Interviewer: What chemical problem does this site on the Nocardia nitroreductase pose?

Designer: Its strands and loops mix charged side chains and exposed backbone with small nonpolar patches. A binder must cover those patches while offering partners to the polar groups it buries. Every structure and outcome here is a computational prediction, with no assay behind it.

Interviewer: The target sequence is: MERIFAGLNASLYRVSGGKLGGRLGKAPILLLTTVGRKSGQRRTSPLLYRQEGDRYLIAGSHRGTPTHPDWVLNLRANPDAEVQINSKTIPVTATELSPAERDAAWPGLDAMYPSFADYRSKTDRTIPIFALVPRSDGSAGPR

The starting nanobody, numbered sequentially like the target rather than by an antibody scheme, is: DVQLQASGGGSVQAGGSLRLSCVASQNIPSNANVGWYRQVPGSQRERVALISYGNIRYAGSVEGRFTISRDNAKNSIYLQMNNLKPEDSAVYYCRAVYLKEYWGQGTQVTVSS

Predicted structure:
Amino acid sequence: MERIFAGLNASLYRVSGGKLGGRLGKAPILLLTTVGRKSGQRRTSPLLYRQEGDRYLIAGSHRGTPTHPDWVLNLRANPDAEVQINSKTIPVTATELSPAERDAAWPGLDAMYPSFADYRSKTDRTIPIFALVPRSDGSAGPR
Amino acid sequence: DVQLQASGGGSVQAGGSLRLSCVASQNIPSNANVGWYRQVPGSQRERVALISYGNIRYAGSVEGRFTISRDNAKNSIYLQMNNLKPEDSAVYYCRAVYLKEYWGQGTQVTVSS
């Protein structure tokens, strides 16, 4: 059920360039596409994000459930990914924040979407935060 | 700002070895993603090896032959390439990602049959 709704929301986002499904309240949404660590297939997830300078922060909250969402495991296995932000598709590399960086990032994420604090209280697992850094493809770059 | 300097390329016969080095102008945090990529003219850049938060990954074509490592005290990333094949010929680029993306300028590897 949730995967069907998530897939439908991703399709509306993709077709509309983020005009449909691009926010949850005031919090903005991106589409993250990862490579499945077991299947090798592309998996797309709509996620809340916070822009921090040149990078985008996403949290593996999974609504406070005791297991990581699949995209966390996929990014740990292969940090190269792709995001769609509104109408723009950007190749990215994911870096998992250190404990200190994660703790420093939570206040900004909580201000954007207060339910993150509730999700943390619901689970004993540490909710990871990833920074998505735009990646140049190098096709016009060095020889 | 961080600059990466790659070196160690050259010409070698098939079956030979080369060690690539990449020196950063300043410290690269341990949680940074560091790796080596390669490119032949007319093709997209291919990831060869990656260290990502304690995990090491290799392209299937080089697994068992190439070894990536890093030395944080020397701000350096290495690629040991053993049993080289002609299809390994390419320009090799080191890469680091933590605040933003940084690339080395590349070093040519040419493997003769």

What does the first round, Gly54His in the binder's CDR2, do?

Designer: The variant is expected to be a stronger binder. Glycine has no steady contact, whereas histidine lies against the target's Arg76 and Glu96 and hydrogen-bonds to both. Its ring can both donate and accept, which probably suits these oppositely charged neighbors. This becomes the working design.

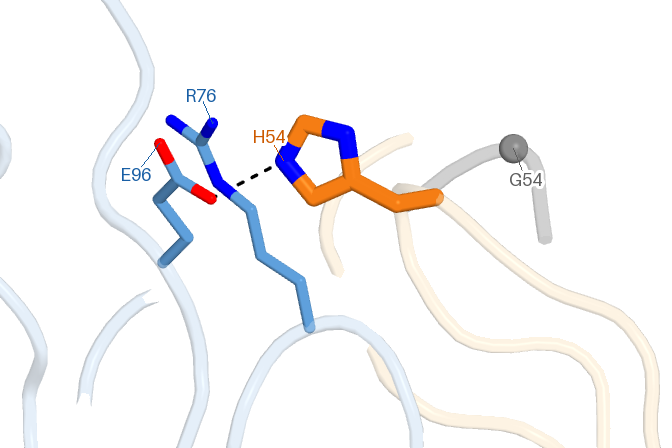
Gly54His beside target Arg76 and Glu96, with the old side chain gray, the new one orange and target residues blue. The close-ups each come from a single predicted structure, whose polar contacts are dashed; the text counts only contacts that most of the models share.

Interviewer: What about Asn33Ala, in CDR1?

Designer: Predicted binding is about the same. Asparagine rests against the target's Pro79 and Thr93 and hydrogen-bonds to Thr95 and the Ala94 backbone. Alanine only grazes the threonines, so those bonds may do little more than repay the cost of shedding water. Asn33 stays.

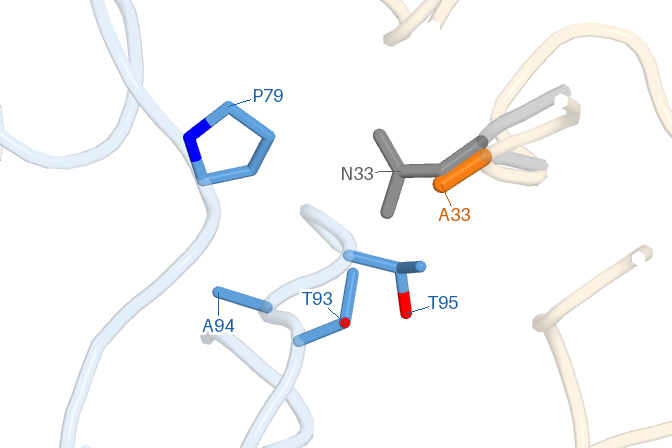
Asn33Ala with target Pro79, Thr93, Ala94 and Thr95.

Interviewer: And the larger Asn33Ile?

Designer: It is expected to be an equally good binder. Isoleucine trades the hydrogen bonds for nonpolar contact with the target's Pro79, Thr93 and Thr95, while binder Tyr53 loses touch with target Glu96. The exchange appears even, and it is not kept.

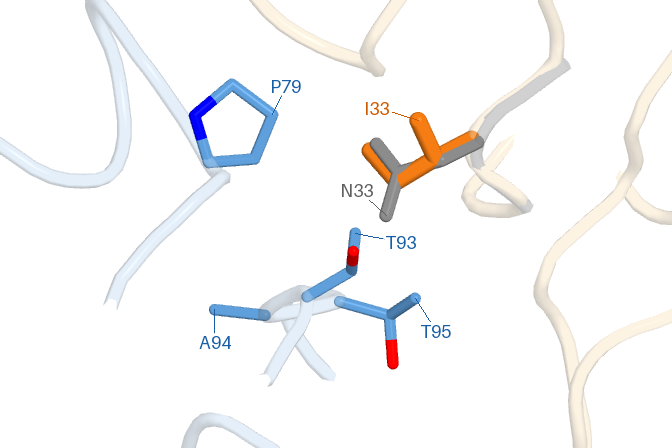
Asn33Ile with target Pro79, Thr93, Ala94 and Thr95.

Interviewer: How does Val97Lys fare in CDR3?

Designer: This variant is expected to be a far weaker binder. Valine sits against the target's Thr93 and Val133, and with lysine no reliable bound arrangement emerges. A long, charged side chain plausibly fits that patch poorly, though there are no new contacts to confirm it. Val97 remains.

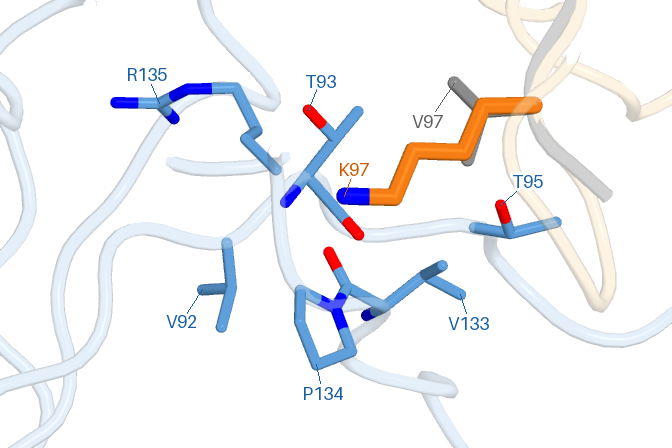
Val97Lys laid onto the earlier design's pose, near target Thr93, Thr95, Val133 and Arg135.

Interviewer: Back in CDR1, what comes of Asn33Pro?

Designer: There is no real change in predicted binding. Proline meets the target's Thr93 and Thr95 but gives up asparagine's hydrogen bonds and its contact with Pro79. Binder Tyr98 also parts from target Glu101. The position seems tolerant, and the working design is unchanged.

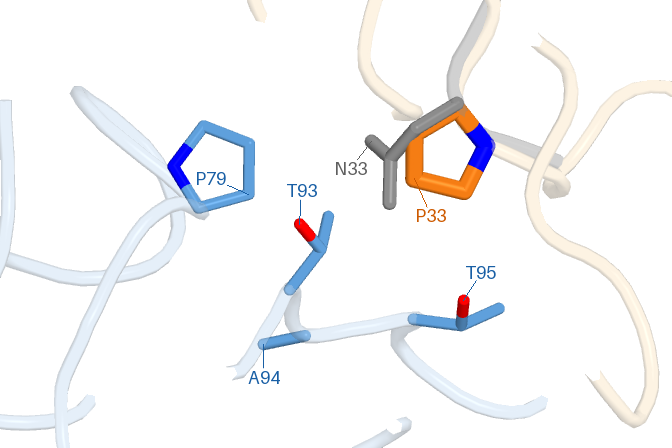
Asn33Pro with target Pro79, Thr93, Ala94 and Thr95.

Interviewer: What about Glu101Ile, in the binder's own CDR3?

Designer: A much weaker binder is expected. The glutamate lies along the target's Arg135 and Ser136, hydrogen-bonding to the serine's side chain and backbone. Isoleucine touches Val133 and Arg135 but cannot make those bonds, and binder His54 loses its hydrogen bonds too. Polar anchoring seems important here, so glutamate stays.

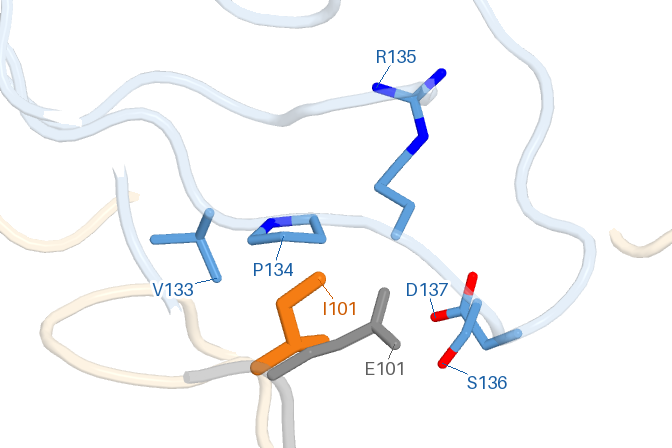
Binder Glu101Ile with target Val133, Arg135 and Ser136.

Interviewer: Does Tyr53Phe in CDR2 change anything?

Designer: It is expected to be neither a stronger nor a weaker binder. Both rings lean on the target's Glu96, suggesting that the hydroxyl adds little. Tyrosine is retained.

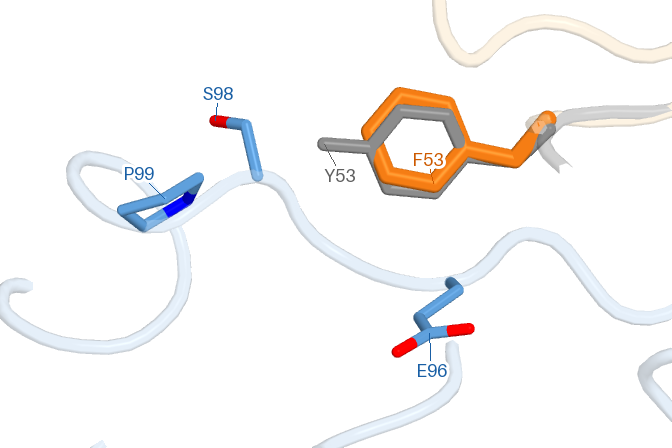
Tyr53Phe with target Glu96, Ser98 and Pro99.

Interviewer: And Asn31Thr, in CDR1?

Designer: That is expected to be a far weaker binder. Asparagine hydrogen-bonds to the target's Glu96 backbone and to its Glu101, while threonine merely rests against Ser98. The shorter, branched side chain may be unable to reach those partners, and nothing seems to compensate enough. Asn31 stays.

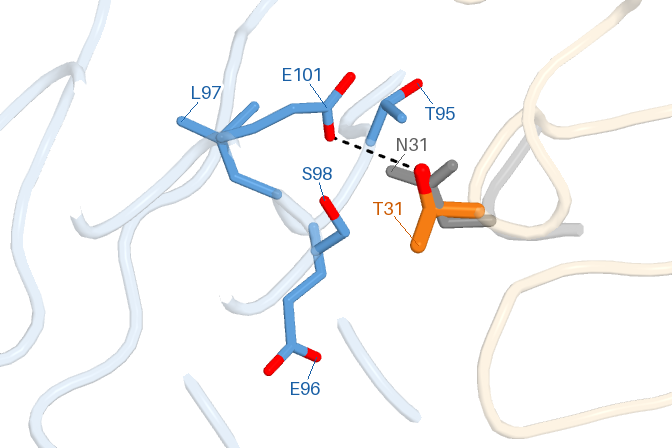
Asn31Thr with target Glu96, Ser98 and Glu101.

Interviewer: What happens with Glu101Gln in the binder?

Designer: It is expected to be a much weaker binder. Glutamine still touches the target's Arg135 but loses the bonds to Ser136, despite having nearly glutamate's shape. I infer that the carboxylate matters, as a stronger hydrogen-bond acceptor and perhaps as a negative charge near the arginine. The substitution is dropped.

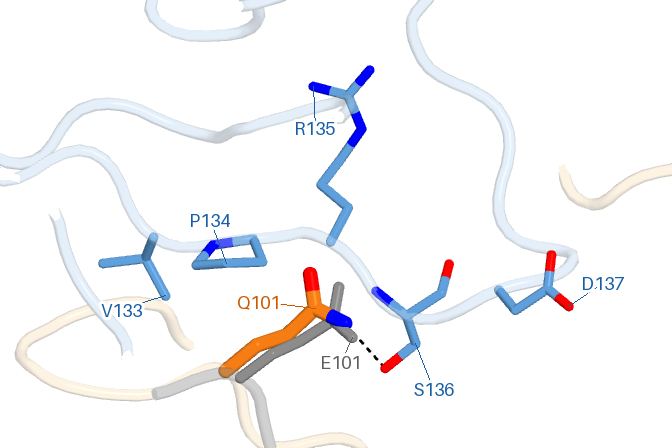
Binder Glu101Gln with target Arg135, Ser136 and Asp137.

Interviewer: How about Leu99Trp, also in CDR3?

Designer: Predicted binding holds about level. Leucine skims the target's Arg55 and Val133, whereas tryptophan settles against Glu52 and Arg55. The binder's Tyr98 backbone gains a hydrogen bond to that arginine, while its Trp103 leaves target Asp137. The added contact brings no evident net benefit, so leucine remains.

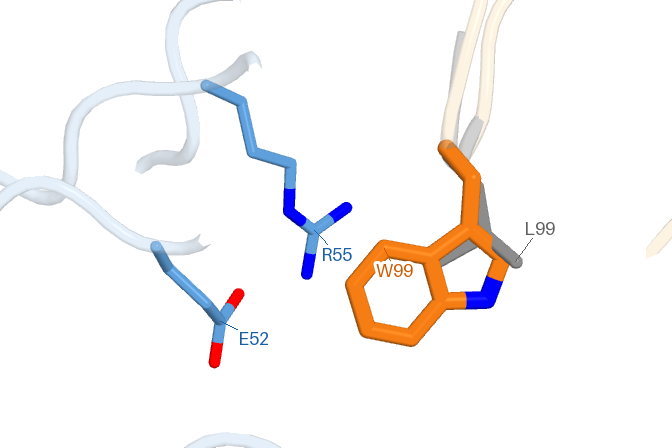
Leu99Trp with target Glu52 and Arg55.

Interviewer: What does Asn31Tyr do?

Designer: The result is expected to be a far weaker binder. Tyrosine spreads over the target's Thr95, Ser98 and Glu101, keeping a hydrogen bond to that glutamate but losing the one to the Glu96 backbone. Binder His54 also loses its bonds to target Arg76 and Glu96, so the rigid ring may shift the neighboring loop. It is not kept.

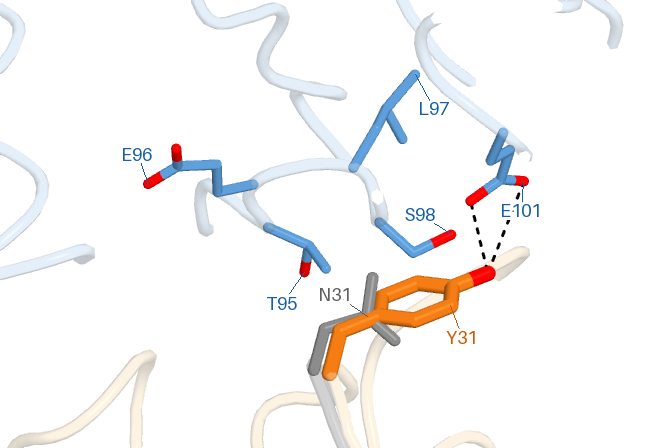
Asn31Tyr with target Thr95, Glu96, Ser98 and Glu101.

Interviewer: And Lys100Leu, in CDR3?

Designer: A weaker binder is expected. Lysine only brushes the target's Val133, and leucine brushes Val133 and Asp54. Binder Trp103 loses contact with target Asp137, but that also happens in rounds with unchanged outcomes. The contacts do not explain this decline. Lysine stays.

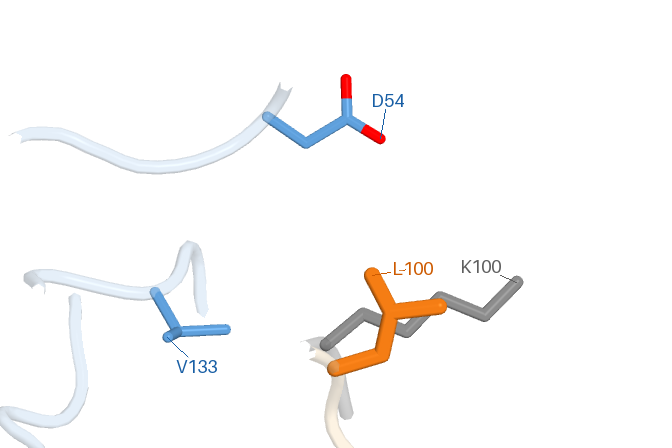
Lys100Leu with target Asp54 and Val133.

Interviewer: What is the outcome of Asn33Val?

Designer: This one is expected to be a stronger binder, and it becomes the working design. Valine replaces asparagine's hydrogen bonds with nonpolar contact across the target's Pro79, Thr93 and Thr95, while binder Tyr53 leaves target Glu96. Isoleucine shows the same pattern without a gain, so the contacts alone cannot explain it. Valine may simply fit best, covering more than alanine or proline with less bulk than isoleucine.

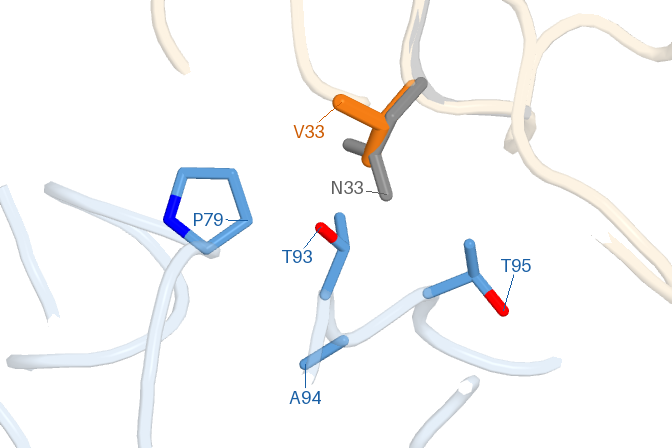
Asn33Val with target Pro79, Thr93, Ala94 and Thr95.

Interviewer: On that design, how does the binder's Glu101Leu do?

Designer: It is expected to be a far weaker binder. Leucine keeps contact with the target's Arg135 but forfeits the bonds to Ser136, as isoleucine and glutamine do. Binder Arg95 gains a salt bridge to target Asp80 and Tyr53 regains its contact, apparently without making up the loss. Glutamate is retained.

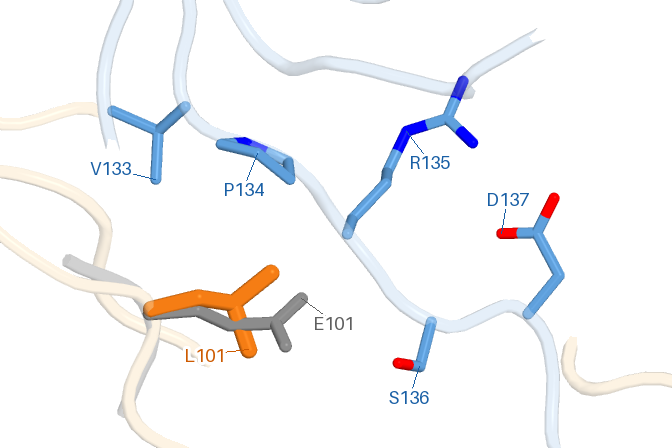
Binder Glu101Leu with target Arg135, Ser136 and Asp137.

Interviewer: What about Arg57Val, in CDR2?

Designer: A stronger binder is expected, and the working design takes the substitution. Arginine and valine both lie against the target's Asn78. Elsewhere, binder Tyr37 gains contact with target Arg135, and His54 sits less closely against target Glu96. Valine may supply the same local contact without confining a flexible, charged side chain, though that is an inference.

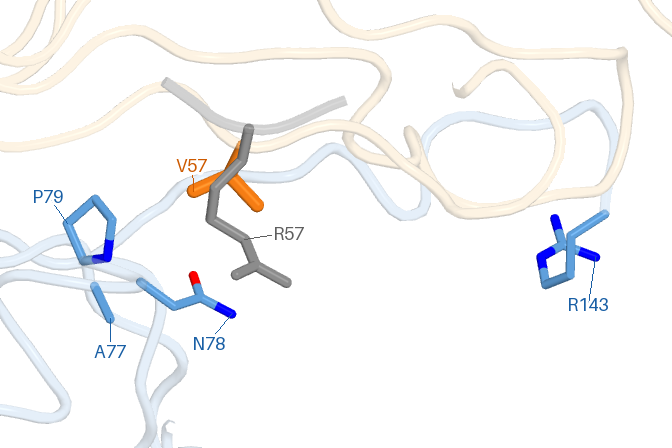
Arg57Val with target Ala77, Asn78, Pro79 and Arg143.

Interviewer: How does Arg95Trp fare in CDR3?

Designer: The variant is expected to be a much weaker binder. Arginine hydrogen-bonds to the target's Thr93 and lies alongside Arg135, while tryptophan just touches Thr93. The binder's Tyr37, Gln39 and Tyr98 also lose their respective contacts with target Arg135, Gly138 and Arg55. The broad ring probably disturbs how this whole face sits. Arg95 stays.

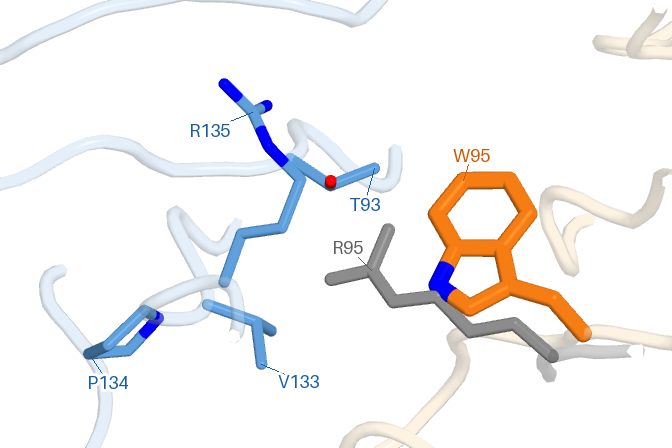
Arg95Trp with target Thr93, Val133 and Arg135.

Interviewer: And Asn31Arg?

Designer: It is expected to be a comparable binder. Arginine gives up asparagine's hydrogen bonds and lies along the target's Leu97 and Ser98. Binder Trp103 gains contact with target Arg135, while Gln39 and Tyr98 lose their hydrogen bonds. So asparagine's bonds are not indispensable. Arginine's flexibility, or its charge near the target's glutamates, may compensate where threonine and tyrosine cannot. Asn31 remains.

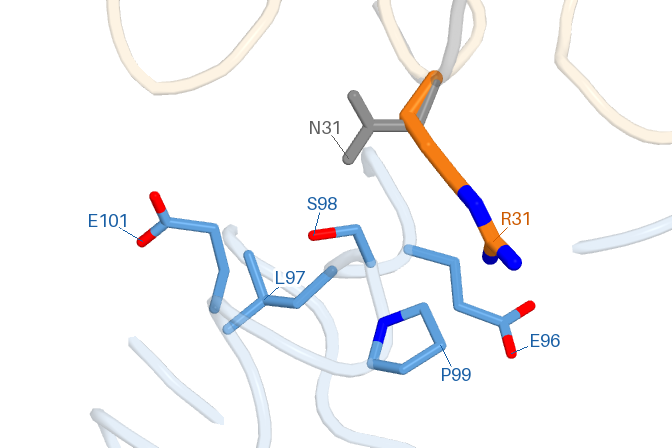
Asn31Arg with target Glu96, Leu97, Ser98 and Glu101.

Interviewer: Which design comes out best overall?

Designer: The one carrying Gly54His, Asn33Val and Arg57Val. It is expected to be a far stronger binder than the start, and its interface is modelled with confidence.

Its sequence is: DVQLQASGGGSVQAGGSLRLSCVASQNIPSNAVVGWYRQVPGSQRERVALISYHNIVYAGSVEGRFTISRDNAKNSIYLQMNNLKPEDSAVYYCRAVYLKEYWGQGTQVTVSS

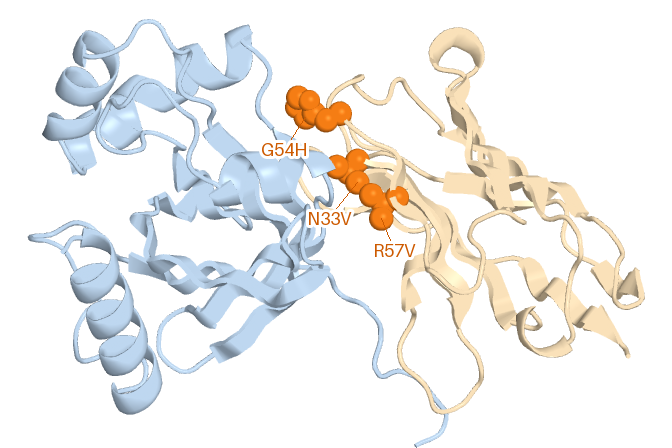
The whole final complex, with the target pale blue, the binder pale orange and the side chains that differ from the start as orange spheres.

Interviewer: What does this target want from a binder?

Designer: The predictions favor well-placed polar groups combined with compact nonpolar ones. On the polar side, the binder's His54 bridges target Arg76 and Glu96, its Glu101 holds target Ser136, its Arg95 bonds to target Thr93, and its Asn31 reaches the target's Glu96 backbone and Glu101. Framework Arg47 also pairs with target Asp80, although no round tests it.

Valine suits binder positions 33 and 97, over the target's Pro79, Thr93, Thr95 and Val133, and position 57, beside target Asn78. Binder positions 53 and 99 tolerate the aromatic substitutions tried, and 31 tolerates arginine, all without gain.

In the binder, the predictions argue against removing the carboxylate at 101, and against lysine at 97, tryptophan at 95, threonine or tyrosine at 31, and leucine at 100.